User: What chemical problem does a nanobody face on this DUF86 domain-containing protein from an Actinomycetota bacterium?

Advisor: The site is largely helical and mixes hydrophobic side chains with hydroxyls and acids. A binder must cover the greasy parts without stranding polar groups away from water.

User: Here is the target: MIRSDEQRVADILEFADKLERYVLKGYDEFCSEFGTGLAVERLLELIGEATSHLSDEYKQSIPEIPWKEIAGMRTLLAHAYHRIDFAIVWTTATTSVPELARYIRAK

And the starting nanobody: EVQLVESGGGLVQTGDSLRLSCAASGSSFSNSHMAWFRQAPGKQRELVARVDYDGGTEYADFAKVRFTISRDTAKQTVYLQMSSLRPEDTAVYYCAVIHLLLYYWGQGTQVTVSS

This is the structural model for those sequences.
């Protein structure tokens, strides 16, 4: 089944909302709670995947967003199997993703 | 392309102060955040402080009392005033500009605090 731009946008916004729930308790809790960093990293990857499938027409309608870089989200995250860059993941989750959602909702 | 130039690092003694500066050049990002990160040998990089484009700030717990971040938006420059330095603050300090999901990094400046 081919998903529309509207459905992929809805997915991105849903992932952004879920991501917000994981960061609500603050940075120290984010870094110490088992599994939270992995969940946030996975949500960021899903946002990048959904973005990679948006049409060029949709992307051109919001040129302020760096669509190419968002689609390559996993290259923006420094991680190994046993190590997550919590500072980058946190900063992206608490700053960049809400801004992305705001641009999309304002469209 | 954005280039970031850090300055102000060096060797100091416990209890000293340092002021780090970072000037961004190239493209102008009016909706960008500026931040300092640090990385000590064998440790993960950690956020020190961030100043948002609207003036809001965030500090790591270790920095809240002893460090102050500020920015001059007209000059695209961010500062980190560090006081009461301890040997544990020894690290390479990196300036970053963050625009949505784009991260631009400086080369880093070494801060070494001797006991």
């Amino acid at each position: 089944m081919i998903r529309s731009d509207e459905q992929r946008v809805a997915d991105i916004l849903e992932f952004a909302d879920k991501l917000e729930r994981y960061v609500l308790k603050g940075y120290d809790e984010f870094c110490s709670e088992f599994g939270t960093g992995l969940a946030v990293e996975r949500l960021l990857e899903l946002i990048g995947e959904a973005t990679s499938h948006l049409s060029d027409e949709y992307k051109q309608s919001i040129p302020e967003i760096p669509w190419k870089e968002i689609a390559g989200m996993r290259t923006l995250l420094a991680h190994a199997y046993h190590r997550i860059d919590f500072a980058i993941v946190w900063t992206t989750a608490t700053t960049s993703v809400p801004e992305l959602a705001r641009y999309i909702r304002a469209k | 392309e954005v280039q970031l130039v850090e300055s102000g690092g060096g060797l100091v003694q416990t209890g000293d102060s340092l002021r780090l500066s970072c000037a961004a050049s190239g493209s102008s990002f009016s909706n960008s955040h500026m931040a300092w990160f640090r990385q000590a040998p064998g440790k993960q990089r950690e956020l020190v402080a961030r100043v948002d484009y609207d003036g809001g700030t965030e500090y790591a717990d270790f920095a809240k009392v002893r460090f102050t971040i500020s920015r001059d938006t007209a000059k695209q420059t961010v500062y980190l005033q560090m006081s009461s330095l301890r040997p544990e603050d020894t690290a390479v300090y990196y300036c970053a500009v963050i625009h949505l999901l784009l991260y631009y990094w400086g080369q880093g400046t070494q801060v070494t605090v001797s006991s």

Advisor: Numbering runs sequentially along each chain, not by an antibody scheme. All structures and outcomes here are computed predictions, untested by experiment.

User: What does changing the binder's leucine 102 to lysine, in CDR3, do to affinity?

Advisor: It lowers predicted affinity sharply. Leucine rests against the target's Pro66 and Glu69. Lysine could in principle pair with that acid, but this variant finds no reliable binding position.

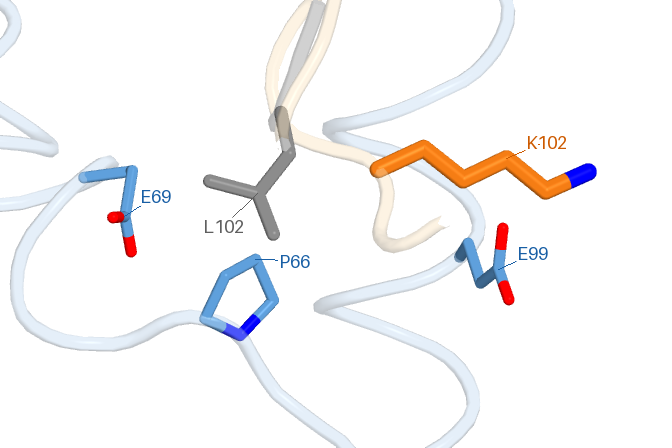
Leucine 102 to lysine near Pro66, Glu69 and Glu99, with the old side chain gray, the new orange and target residues blue. Each close-up shows one of several predicted models, with close polar atoms joined by dashes; a bond that most other predictions lack is treated as absent in the text.

User: Is binding enhanced by leucine 100 to glutamine, also in CDR3?

Advisor: No, it is predicted to be greatly diminished. Leucine lies against the target's Pro66, Glu99 and Tyr103. Glutamine leaves the docking uncertain, perhaps because an amide suits those rings poorly.

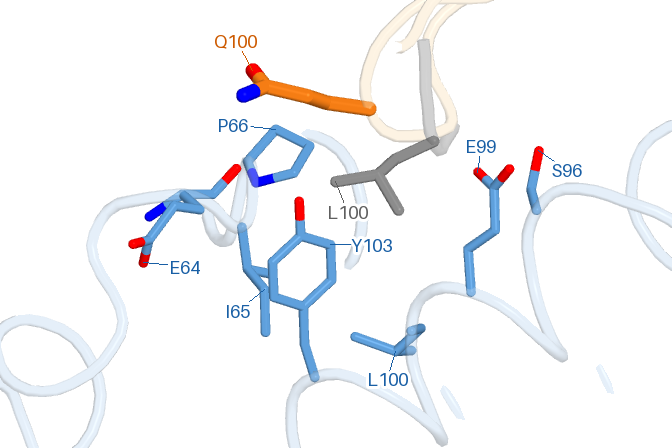
Leucine 100 to glutamine, overlaid on the earlier pose, near the target's Pro66, Glu99 and Tyr103.

User: Is leucine 100 to isoleucine harmful or helpful?

Advisor: Harmful, by prediction. Isoleucine keeps those neighbours and adds the target's Ile65 and Ile70, but loses the backbone hydrogen bond to Ser96. Branching near the backbone may fit less well.

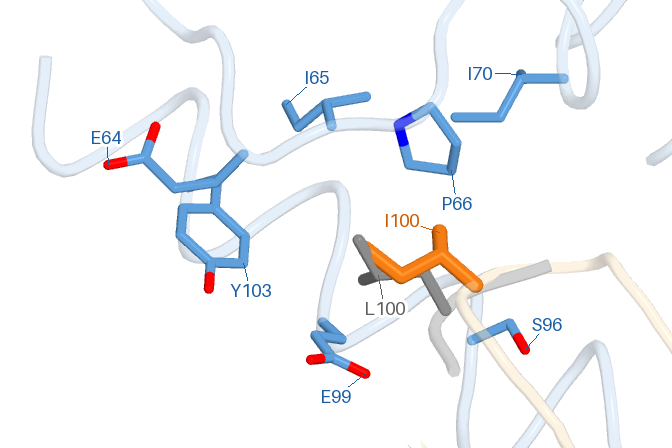
Leucine 100 to isoleucine near the target's Ile65, Pro66, Ile70 and Ser96.

User: How does binding shift with tyrosine 103 to phenylalanine, in CDR3?

Advisor: Predicted binding shifts far downward. Tyrosine contacts the target's Ile88 and Thr91 and hydrogen-bonds to Thr92 and the Ile88 backbone. Without its hydroxyl, this variant has no dependable placement, suggesting the starting design relies on those bonds.

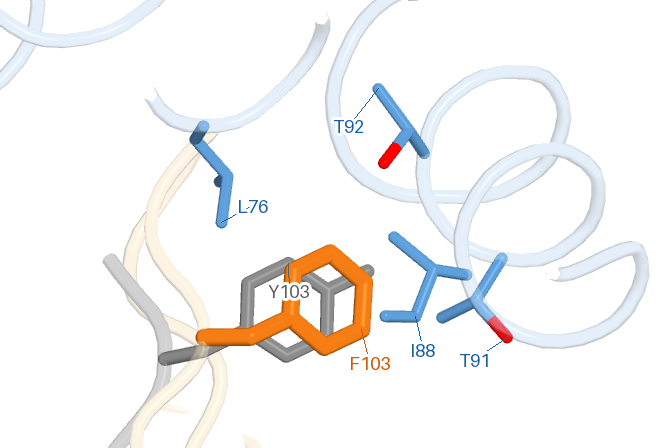
Tyrosine 103 to phenylalanine near the target's Ile88, Thr91 and Thr92.

User: Would combining asparagine 31 to arginine, leucine 101 to phenylalanine and tyrosine 103 to phenylalanine compromise the hold?

Advisor: Unlikely; the modelled hold tightens, and this becomes the working design. In CDR3, Phe101 keeps leucine's contacts with the target's Ile70, Met73, Thr92 and Ser96 and also reaches its Val97 and Leu100. Phe103 stays against Ile88 and Thr91, while Arg31 in CDR1 only grazes the target. Fuller hydrophobic packing may offset the missing hydroxyl, though no single substitution can be credited.

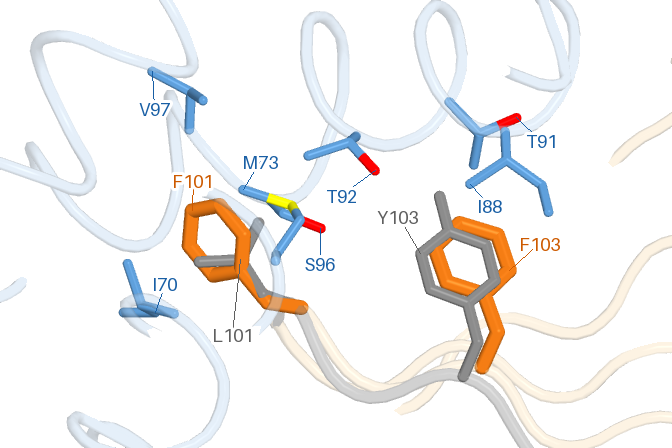
Leucine 101 and tyrosine 103, each to phenylalanine, near the target's Ile70, Met73, Ile88 and Val97.

User: Is the glycine 56 to serine variant stronger or weaker than the working design?

Advisor: Neither; predicted binding is equivalent. This CDR2 position makes no lasting target contact with either residue, and glycine stays.

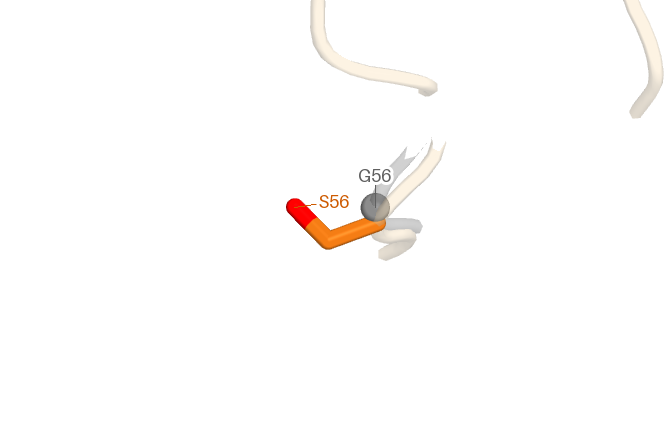
Glycine 56 to serine, with no target residue near enough to draw.

User: What does phenylalanine 103 to threonine do to affinity?

Advisor: It lowers predicted affinity. Threonine loses the ring's contacts with the target's Ile88 and Thr91, probably being too short, and contacts gained elsewhere do not compensate.

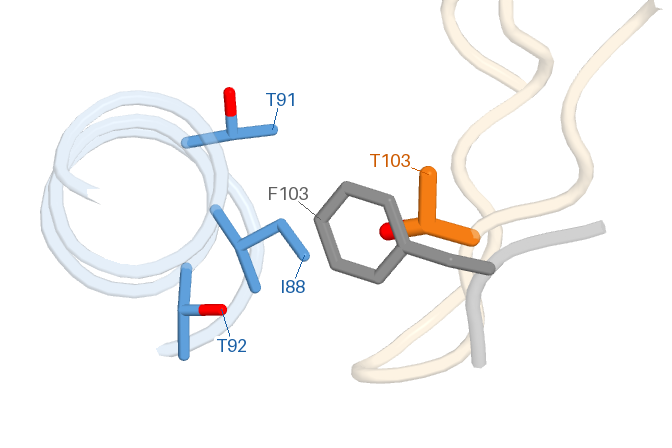
Phenylalanine 103 to threonine near the target's Ile88, Thr91 and Thr92.

User: Is binding enhanced by leucine 102 to lysine in the current working design?

Advisor: Yes, predicted binding is enhanced, and lysine is carried forward. It trades contact with the target's Pro66 for a salt bridge to Glu69. The binder's Arg31 now pairs with the target's Glu99, though the binder's His33 and Leu100 each lose a hydrogen bond. This substitution fares badly in the starting design, so its benefit apparently depends on the intervening changes.

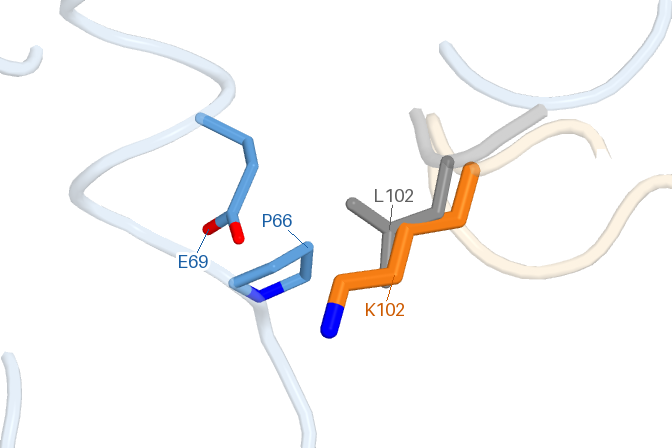
Leucine 102 to lysine near the target's Pro66 and Glu69.

User: Are arginine 50 to isoleucine, leucine 100 to tyrosine and phenylalanine 103 to tyrosine together harmful or helpful?

Advisor: Very harmful, as modelled, with no credible docking. Isoleucine cannot make the hydrogen bond from Arg50, in CDR2, to the target's Thr94, and two hydrophobic contacts change as well, so blame cannot be divided.

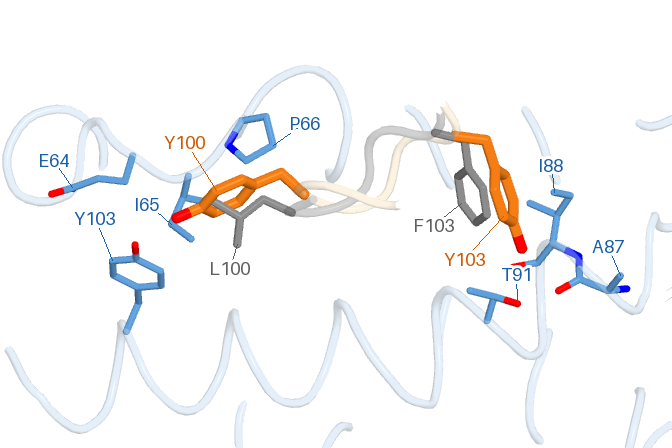
Leucine 100 and phenylalanine 103, each to tyrosine, overlaid on the earlier pose near the target's Pro66, Ile88 and Thr91.

User: How does binding shift with arginine 50 to histidine, tyrosine 53 to isoleucine and leucine 100 to proline?

Advisor: Steeply downward in the prediction, leaving no settled complex. Tyr53 in CDR2 has no stable target contact, so likelier causes are histidine's shorter reach and proline's constraint on CDR3.

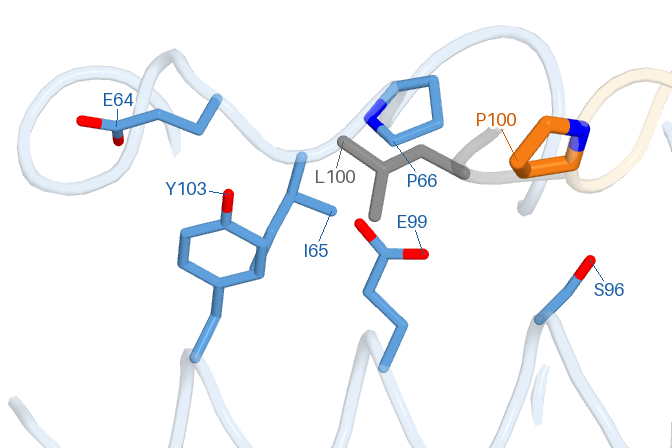
Leucine 100 to proline near the target's Pro66, Glu99 and Tyr103.

User: Would arginine 50 to lysine, isoleucine 98 to phenylalanine and leucine 100 to valine compromise the hold?

Advisor: Yes, severely, by prediction; the binder's placement becomes uncertain. Ile98 in CDR3 sits against the target's Thr91, where a ring might crowd, and valine offers less reach than leucine. No cause is isolated.

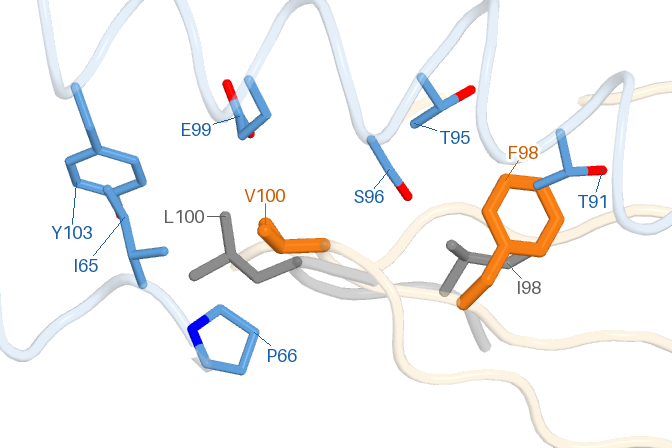
Leucine 100 to valine and isoleucine 98 to phenylalanine near the target's Pro66, Thr91 and Thr95.

User: Does leucine 100 to tyrosine alone make a stronger or weaker binder?

Advisor: A much weaker one, as computed. Leucine's fit against the target's Pro66, Glu99 and Tyr103 gives way to no convincing arrangement. This substitution could itself account for the earlier result with the variant containing it.

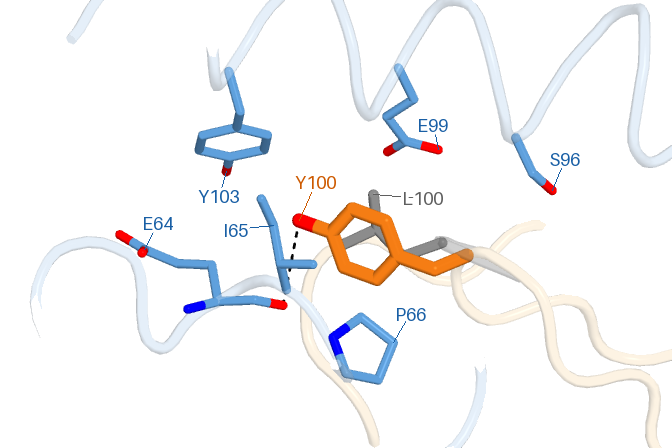
Leucine 100 to tyrosine near the target's Pro66, Glu99 and Tyr103.

User: What does leucine 100 to tryptophan do to affinity?

Advisor: It lowers predicted affinity, though less than tyrosine does. Tryptophan adds contacts with the target's Ile65 and Leu100 and a backbone hydrogen bond to Ser96, while the binder's Arg31 loses packing against Glu99 and Arg102. Since the larger ring is better tolerated, shape probably matters more than size alone.

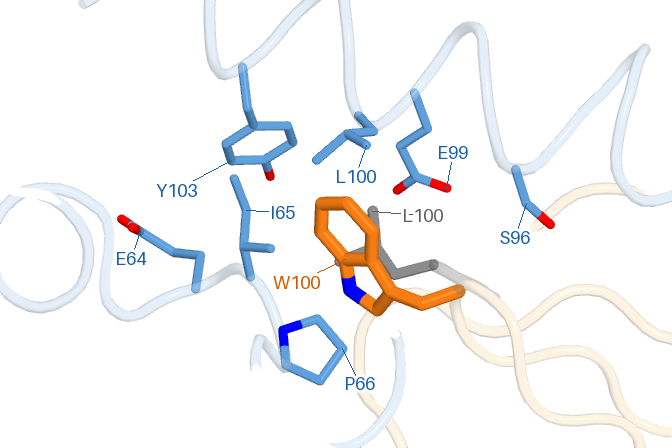
Leucine 100 to tryptophan near the target's Ile65, Pro66, Ser96 and Leu100.

User: Is binding enhanced by glutamate 58 to leucine, in CDR2?

Advisor: Yes, the prediction is enhanced binding, and leucine joins the working design. Glutamate both touches and hydrogen-bonds to the target's Trp90; leucine only touches it. Covering the indole without burying a charge plausibly outweighs the lost bond.

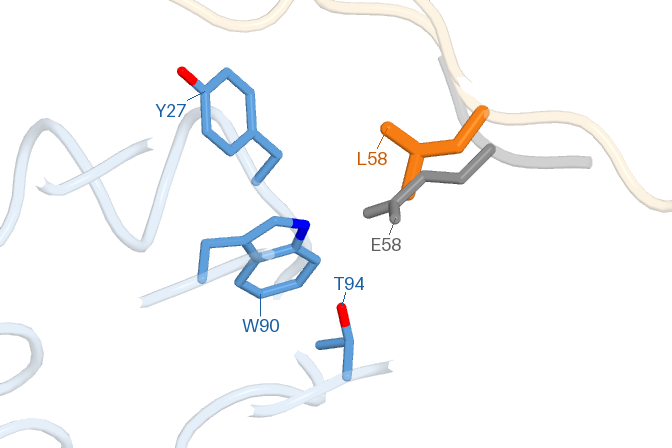
Glutamate 58 to leucine near the target's Tyr27, Trp90 and Thr94.

User: Are arginine 31 to asparagine, phenylalanine 101 to leucine and lysine 102 to leucine together harmful or helpful?

Advisor: Very harmful to the modelled complex. These reversions remove salt bridges to the target's Glu99 and Glu69 and contacts with its Val97 and Leu100. The binder's Arg45 also loses its pairing with the target's Asp85. The losses probably add up.

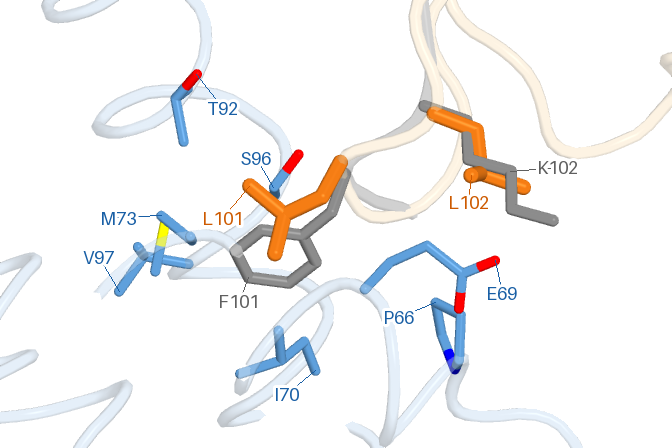
Phenylalanine 101 and lysine 102, each to leucine, near the target's Glu69, Met73 and Val97.

User: How does binding shift with arginine 31 to serine, tyrosine 59 to phenylalanine and leucine 100 to serine?

Advisor: Predicted binding drops a long way. Ser31 cannot form the salt bridge to the target's Glu99, and Ser100 retains only Pro66. Either ring at position 59 merely brushes the target's Asp28, so the serines are likelier culprits.

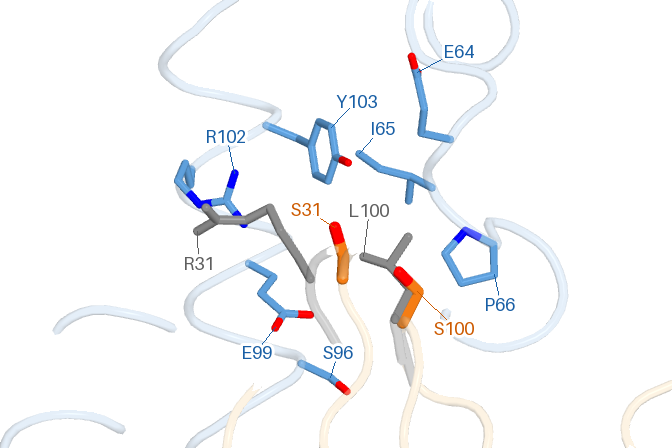
Leucine 100 and arginine 31, each to serine, near the target's Pro66, Glu99 and Arg102.

User: Would changing arginine 31, phenylalanine 101 and phenylalanine 103 all to leucine compromise the hold?

Advisor: Yes, the predicted hold weakens greatly, and the binder docks differently. Leu31 and Leu103 make no consistent contact, while Leu101 moves toward the target's Leu44, Leu76 and Leu77. Hydrophobicity alone seems insufficient to preserve the fit.

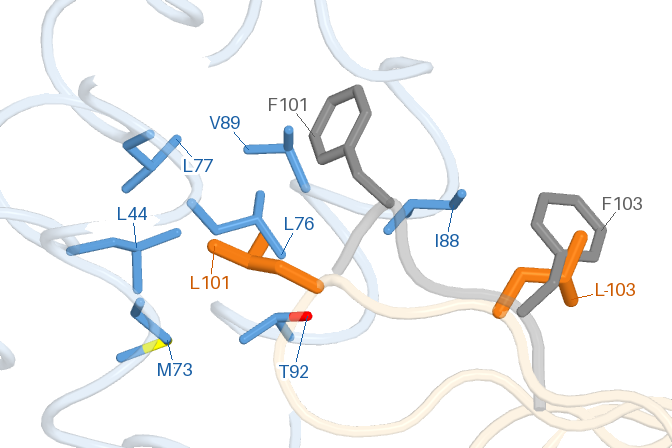
Phenylalanines 101 and 103 to leucine, with the old binder overlaid on the new pose, near the target's Leu44, Met73, Leu76 and Leu77.

User: Does arginine 50 to lysine alone make a stronger or weaker binder?

Advisor: A weaker one, by prediction. Lysine keeps the charge and the contact with the target's Thr95 but loses the hydrogen bond to Thr94, suggesting arginine's reach and geometry matter.

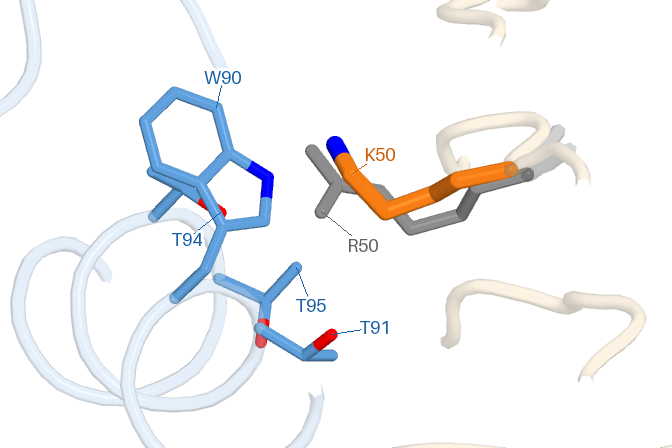
Arginine 50 to lysine near the target's Thr94 and Thr95.

User: What does phenylalanine 103 to tryptophan do to affinity?

Advisor: Nothing meaningful; predicted affinity holds steady. Both rings lie against the target's Ile88 and Thr91, so phenylalanine stays.

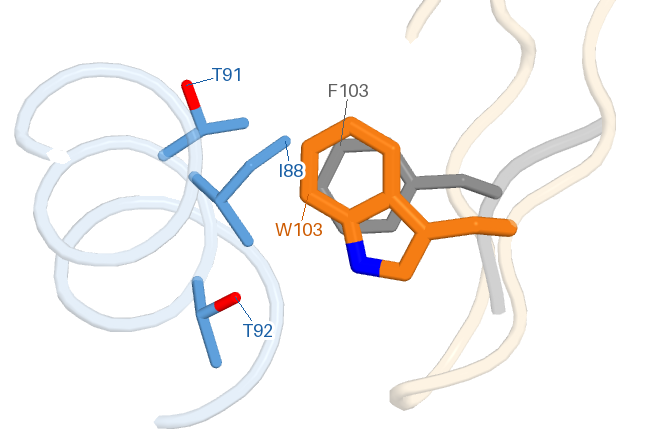
Phenylalanine 103 to tryptophan near the target's Ile88, Thr91 and Thr92.

User: Which design comes out best?

Advisor: The one carrying Arg31, Leu58, Phe101, Lys102 and Phe103, predicted to bind far better than the starting nanobody: EVQLVESGGGLVQTGDSLRLSCAASGSSFSRSHMAWFRQAPGKQRELVARVDYDGGTLYADFAKVRFTISRDTAKQTVYLQMSSLRPEDTAVYYCAVIHLFKFYWGQGTQVTVSS

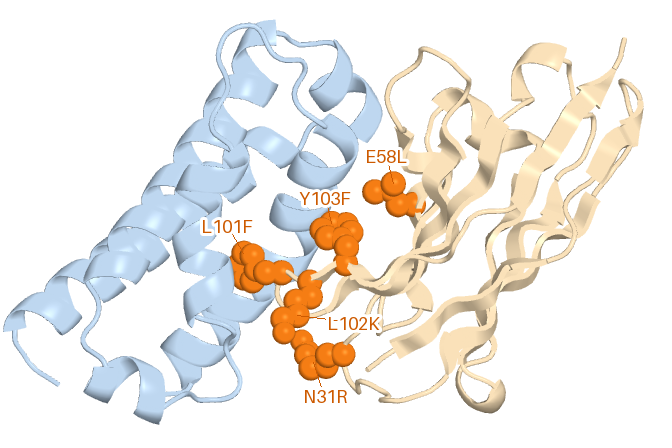
The final complex, with the target pale blue, the binder pale orange and side chains that differ from the start as orange spheres.

User: What does this target want from a binder?

Advisor: The predictions favor a hydrophobic CDR3 core: leucine at 100 against the target's Pro66 and Tyr103, phenylalanine at 101 against Ile70, Met73 and Val97, and an aromatic ring at 103 over Ile88 and Thr91. Around it, they favor the binder's Arg31 and Lys102 facing the target's Glu99 and Glu69, Arg50 bonding to Thr94, and Leu58 covering Trp90.

They disfavor every replacement tried at 100, smaller side chains at 103 and lysine at 50. Context matters too: Lys102 and Phe103 each fare badly alone in the starting design, yet both belong to the best predicted binder.